Design review of a minibinder for a bacteriophage tail tape measure protein

The target is a bacteriophage tail tape measure C-terminal domain-containing protein from Alphaproteobacteria.

Target sequence: MTITPINVPDLINQIKTQATAILGQNIETAQGFSQQQLAAMAQQAETIAGGIASGEIRPSLQQFFLDQLKQSAQNFVRVLVGLSLVTAEQLWNGVVGTLWGALSGATGLHFTPPAWGQ

Starting binder sequence: MSKFEIAKAIANDDEPSVDEYLKAYRILIKILPKAEDDGDDDDTKEFIAEIKELINQILSKINKKFQ

Backbone model:
Amino acid sequence: MTITPINVPDLINQIKTQATAILGQNIETAQGFSQQQLAAMAQQAETIAGGIASGEIRPSLQQFFLDQLKQSAQNFVRVLVGLSLVTAEQLWNGVVGTLWGALSGATGLHFTPPAWGQ
Amino acid sequence: MSKFEIAKAIANDDEPSVDEYLKAYRILIKILPKAEDDGDDDDTKEFIAEIKELINQILSKINKKFQ
Repeated sequence: MTITPINVPDLINQIKTQATAILGQNIETAQGFSQQQLAAMAQQAETIAGGIASGEIRPSLQQFFLDQLKQSAQNFVRVLVGLSLVTAEQLWNGVVGTLWGALSGATGLHFTPPAWGQ
Repeated sequence: MSKFEIAKAIANDDEPSVDEYLKAYRILIKILPKAEDDGDDDDTKEFIAEIKELINQILSKINKKFQ
């Protein structure tokens, strides 16, 4: 098992690349997109992973922080204007897949990405 | 002023930047296990609940900047 700490710039770029592929356009030009919002969400993920790995976030509290990260991802998708329901779900799966994958890689634990609407 | 009081002041303020909110968020995460180690009495449970609420307030205020 390989532990891969979260690199915030790399995580941001991974999300942008996936979002751009899903949207069929550069995510940075999408109406509602905020670079600062994406960066804050990536920082949140890095902070949670660091806290889990250090033991500062104990197992009994992990779900509290994962629920908060889920809310941040929901807000990121919901502020984008003009997405079809299908495209919004595809974007959700890309974003949370990347975030939860990064959490799992940084902690050595398995975190299942939440489904859209859960 | 203690680190807790600084983080609480930030959580209750609408003016901080996203970076300042994230710093307060990290402070509160570090305090949370120390509070849990103090016991399971009602005062400790109330303090943990307050920390969780401040964390929720910080996230809410960060997200509000992007509405």

All structures and binding effects described here are computed estimates that no experiment has checked.

1. Swapping Arg26 to Tyr in the binder's second helix and Ile55 to Asp in its third is predicted to boost binding. Both Arg26 and Tyr26 only graze target Thr47. Asp55 gives up the isoleucine's packing on target Phe64 and Phe65 and its backbone hydrogen bond to Gln68. Those changes do not explain the gain, but a new salt bridge between binder Lys30 and target Glu56 may contribute. This variant becomes the current lead.

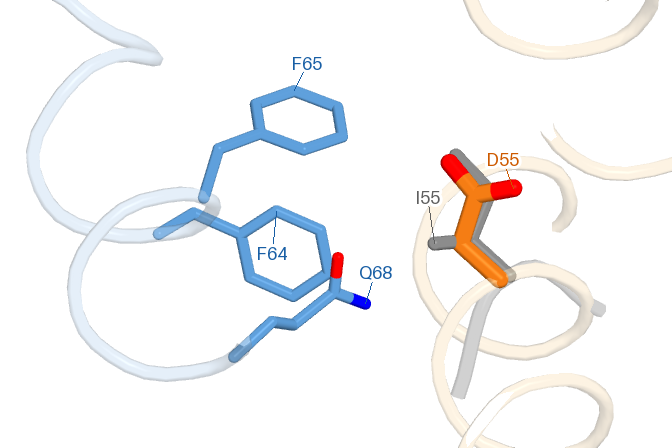
Ile55 to Asp near target Phe64, Phe65 and Gln68, with the old side chain gray, the new one orange and target residues blue. These views use one predicted model apiece and draw its polar contacts as dashes; the description keeps to bonds found in a majority of the models.

2. Changing Lys52 to Leu, in the third helix, is predicted to diminish binding sharply. The lysine lies against target Phe64, probably using the hydrocarbon part of its long side chain. Leucine might seem a natural partner for that ring, yet the variant has no reliable bound model, leaving the cause unclear. Lys52 stays.

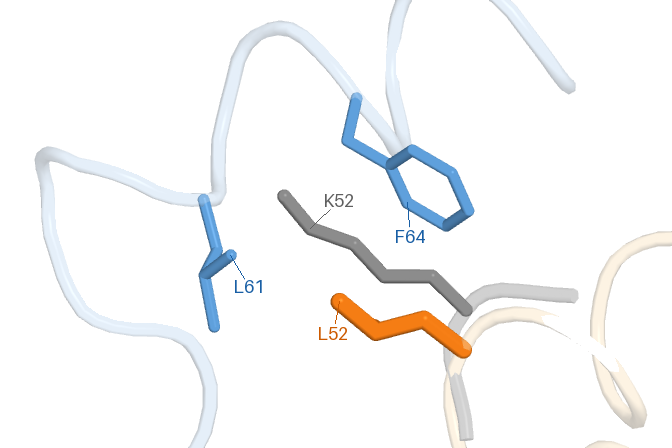
Lys52 to Leu, with target Leu61 and Phe64.

3. Together, Asn56 to Phe and Asn63 to Tyr are predicted to diminish binding greatly. In the current lead's third helix, Asn56 packs on target Phe64 and hydrogen-bonds to Gln68, while Asn63 meets target Asn75 through packing and a backbone hydrogen bond. Large rings may fit this mostly polar stretch poorly, but the variant's placement is too uncertain to tell. Neither swap is kept.

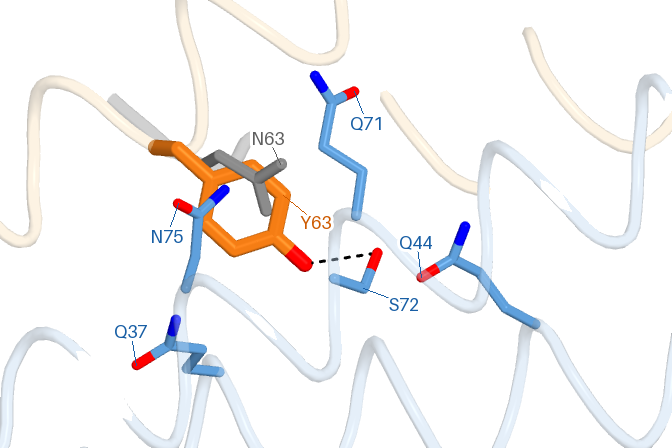
Asn63 to Tyr among target Gln37, Gln44, Gln71, Ser72 and Asn75.

4. With Leu22 to Val and Leu32 to Phe, both in the second helix, binding is predicted to diminish steeply. Leu22 rests on target Ala40 and Gln43, and Leu32 on target Leu61 and Phe65. No dependable complex emerges for the variant. Both replacements are hydrophobic, so shape may be the problem, with valine reaching less far and phenylalanine needing more room. The leucines remain.

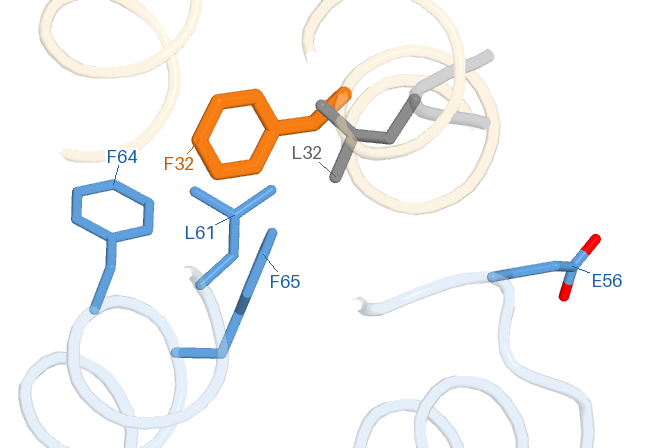
Leu32 to Phe, with target Glu56, Leu61, Phe64 and Phe65.

5. The swap of Pro33 to Gly, in the second helix, is predicted to boost binding. Proline packs on Glu56 in a target loop, which glycine hardly reaches. Elsewhere, binder Tyr26 settles onto target Thr47, and binder Glu36 gains packing on target Leu61 while losing its salt bridge to Arg58. Removing the rigid proline may let the helix seat itself better. Gly33 enters the current lead.

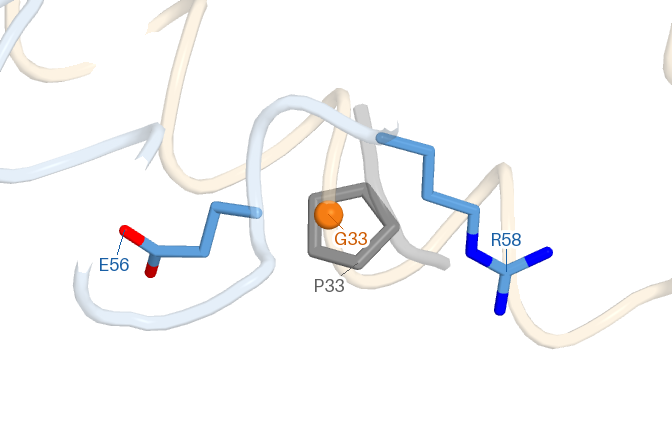
Pro33 to Gly beside target Glu56 and Arg58.

6. Asp37 to Glu in the second helix, combined with Phe66 to Leu at the end of the third, is predicted to diminish binding substantially. Glu37 keeps the salt bridge to target Arg58 and adds packing there. Leu66 still touches target Gln36 and Gln37 but loses Ser34, and binder Val18, Glu36 and Lys52 also shed packing contacts. The missing ring is a plausible cause, though the longer acid could also shift the fit. Both swaps are dropped.

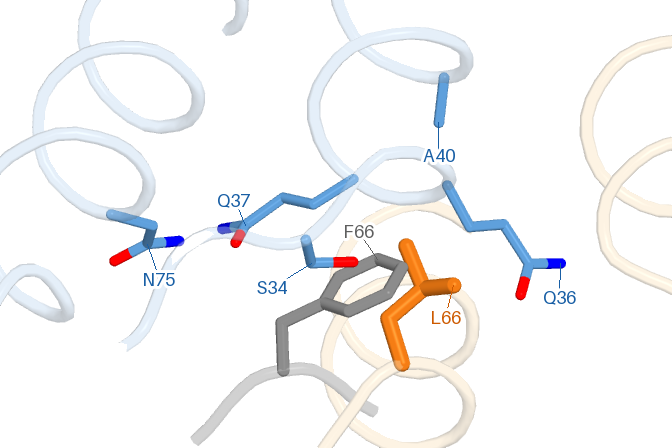
Phe66 to Leu, with target Ser34, Gln36, Gln37, Ala40 and Asn75.

7. A large predicted drop in binding follows Leu22 to Asp and Leu59 to Thr. In the current lead, Leu22 covers target Ala40 and Gln43, and Leu59, in the third helix, packs on target Gln44 and Gln68. The variant cannot be placed with confidence. Burying a charge against alanine is likely costly, and threonine may be too short to reach the glutamines. The current lead stands.

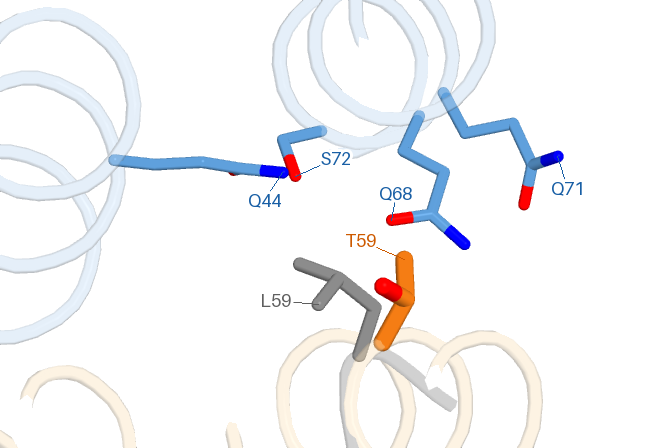
Leu59 to Thr, with target Gln44, Gln68, Gln71 and Ser72.

8. Swapping Ile29 to Leu and Leu32 to Gln is predicted to diminish binding severely. These second-helix residues cover a hydrophobic patch, with Ile29 on target Ile57 and Phe65 and Leu32 on target Leu61 and Phe65. The variant has no convincing bound arrangement. A polar amide seems ill suited to this patch, although the altered branching at position 29 could matter too. Neither swap carries forward.

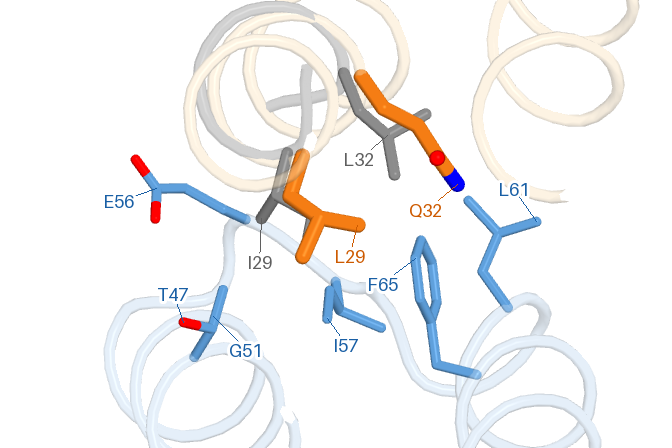
Ile29 to Leu and Leu32 to Gln, laid onto the earlier design's pose, with target Ile57, Leu61 and Phe65.

9. Tyr25 to Asn and Lys30 to Tyr, both in the second helix, are predicted to diminish binding by a wide margin. Tyr25 packs on target Gln44, Thr47 and Phe65 and hydrogen-bonds to Gln68, whereas the small Asn25 makes only glancing contacts. Tyr30 loses the lysine's salt bridge and scarcely meets target Glu56. Either loss could account for the result, and the variant is set aside.

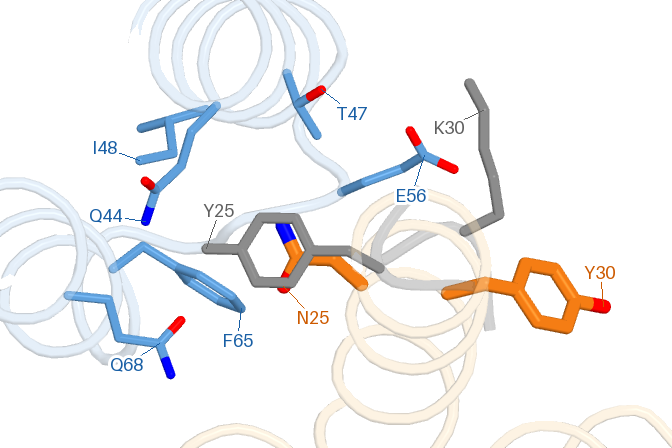
Tyr25 to Asn and Lys30 to Tyr, with target Gln44, Thr47, Glu56, Phe65 and Gln68.

10. Pairing Leu22 to Val with Phe66 to Tyr is predicted to diminish binding markedly. Leu22 and Phe66 pack near each other on the target, the former on Ala40 and Gln43 and the latter on Ser34, Gln36 and Gln37. With no trustworthy model of the variant complex, a shortened side chain and an added hydroxyl both remain possible causes. The current lead is unchanged.

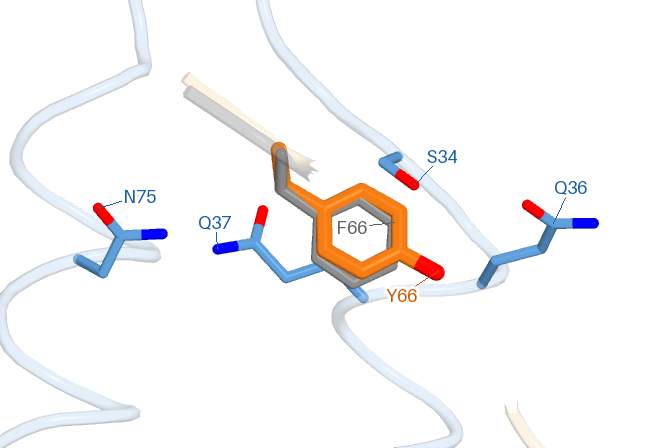
Phe66 to Tyr, with target Ser34, Gln36, Gln37 and Asn75.

11. Binding is predicted to diminish strongly with Glu36 to Asp in the second helix and Asn56 to Ile in the third. The shorter Asp36 gains a salt bridge to target Arg58 but loses the backbone hydrogen bond there and the packing on Leu61. Ile56 stays on target Phe64 but loses the hydrogen bond to Gln68. The new charge pair apparently cannot offset the other changes, and both swaps are discarded.

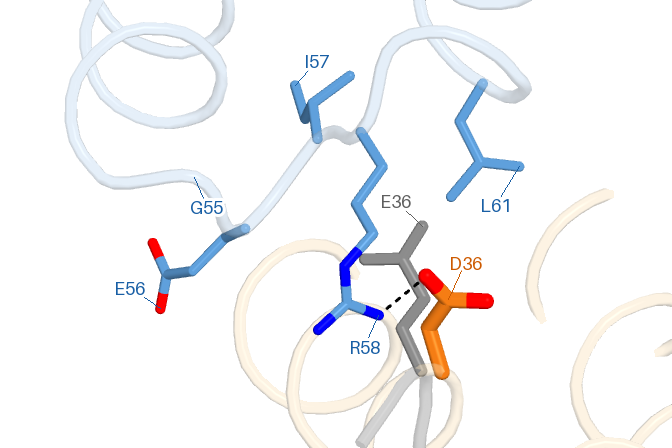
Glu36 to Asp, with target Glu56, Ile57, Arg58 and Leu61.

12. Lys52 to Leu together with Asn56 to Tyr is predicted to leave binding about the same. Leu52 packs on target Phe64 and Phe65 rather than Leu61 and Phe64, while Tyr56 only brushes Phe64, Gln68 and Gln71. Binder Asp37 loses its salt bridge to target Arg58. Leu52 fares far better than in variant 2, so its effect seems to depend on context, here Tyr56 or Gly33. The current lead is retained.

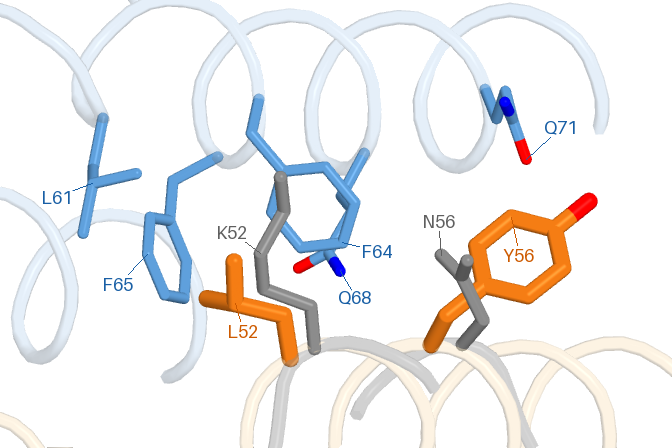
Lys52 to Leu and Asn56 to Tyr, with target Leu61, Phe64, Phe65, Gln68 and Gln71.

13. Returning Tyr26 to Arg while swapping Ser60 to Asp makes little predicted difference to binding. Arg26 keeps the packing on target Thr47 and adds a hydrogen bond to it and a salt bridge to Glu46. Position 60, in the third helix, has no lasting target contact with either residue. The new polar bonds may only repay the cost of displacing water. Tyr26 and Ser60 stay.

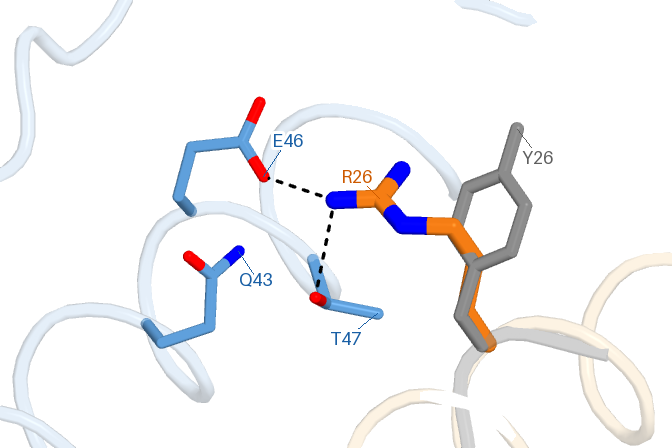
Tyr26 to Arg, with target Gln43, Glu46 and Thr47.

14. In the third helix, Asp55 to Thr and Leu59 to Asn are predicted to boost binding. Where Asp55 barely reaches, Thr55 packs on target Phe65 and hydrogen-bonds to Gln68, suiting a spot that is partly nonpolar and partly polar. Leu59 offers only packing, but Asn59 hydrogen-bonds to target Gln44, Gln71, Ser72 and the backbone of Gln68. Binder Tyr25 also gains a hydrogen bond to target Gln44 while leaving Phe65, and binder Glu36 regains its salt bridge to target Arg58. This network probably underlies the gain, and both swaps join the current lead.

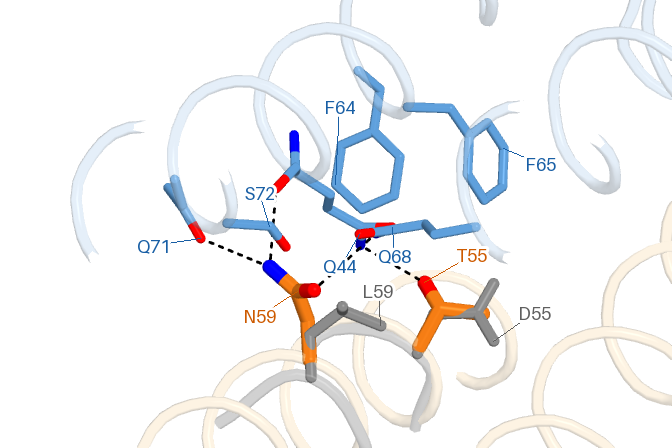
Leu59 to Asn and Asp55 to Thr, with target Gln44, Phe65, Gln68, Gln71 and Ser72.

15. With Asn56 to Glu and Asn63 to His, predicted binding holds roughly steady. Glu56 in the binder still packs on target Phe64 but loses the hydrogen bond to Gln68. His63 trades the backbone hydrogen bond to target Asn75 for a bond to Ser72 and spreads its packing over Gln71, Ser72 and Asn75. Gains and losses may cancel, and the current lead keeps both asparagines.

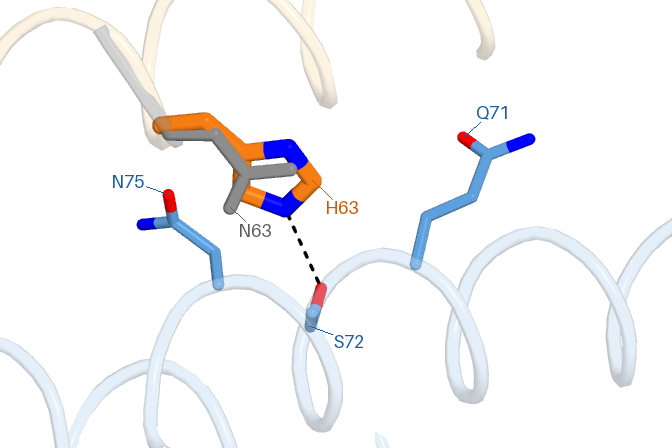
Asn63 to His, with target Gln71, Ser72 and Asn75.

16. Swapping Tyr25 to Leu and Lys30 to Ile is predicted to diminish binding. Leu25 packs on target Gln44, Thr47 and Phe65 but cannot make the tyrosine's hydrogen bonds to Gln44 and Gln68. Ile30 touches target Glu56 without a salt bridge. Binder Tyr21 picks up a hydrogen bond to target Gln44, but this and the retained packing apparently fall short of replacing the lost polar contacts. Neither swap is adopted.

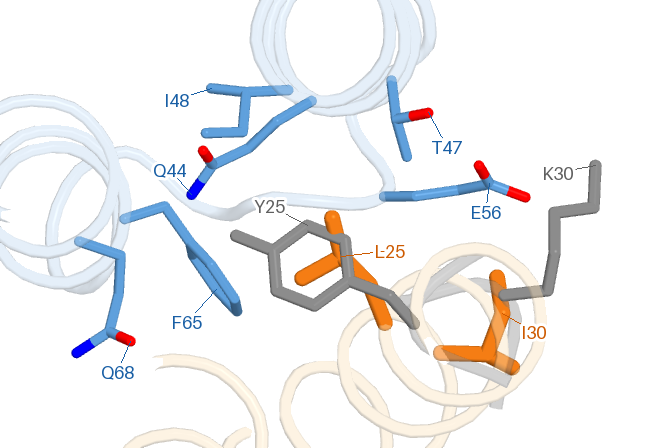
Tyr25 to Leu and Lys30 to Ile, with target Gln44, Thr47, Glu56, Phe65 and Gln68.

Variant 14 is the best design overall, carrying Tyr26, Gly33, Thr55 and Asn59. Its interface is modeled with confidence, and it is predicted to bind far better than the starting design.

Final binder sequence: MSKFEIAKAIANDDEPSVDEYLKAYYILIKILGKAEDDGDDDDTKEFIAEIKELTNQINSKINKKFQ

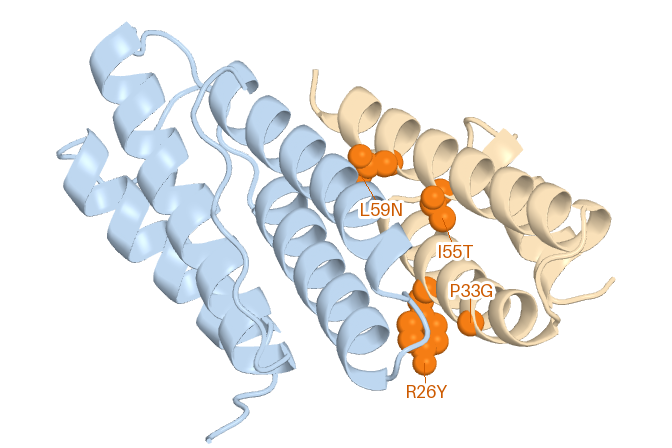
The final complex, with the target pale blue, the binder pale orange and side chains that differ from the start shown as orange spheres.

The predictions favor a binder that combines closely fitted hydrophobic side chains with well-placed polar ones, though most swaps come in pairs and individual roles are inferred. Binder Ile29 and Leu32 cover the target's Ile57, Leu61 and Phe65 patch, while binder Leu22 and Phe66 pack along the stretch from target Ser34 to Gln43. Every variant altering these positions fares far worse, even with similar side chains.

Around target Gln44, Gln68, Gln71 and Ser72, the models favor side chains that both pack and hydrogen-bond, namely binder Tyr25, Thr55 and Asn59. The target loop is matched by complementary charges, with binder Lys30 facing Glu56 and binder Glu36 facing Arg58, and glycine is preferred to proline at binder position 33. Binder positions 26, 56, 60 and 63 tolerate some substitutions, while Lys52 is the safer choice beside target Phe64. The predictions argue against resizing the hydrophobic residues or making them polar, stripping the polar groups from binder Tyr25 and Lys30 together, and assuming that an extra salt bridge will improve a design.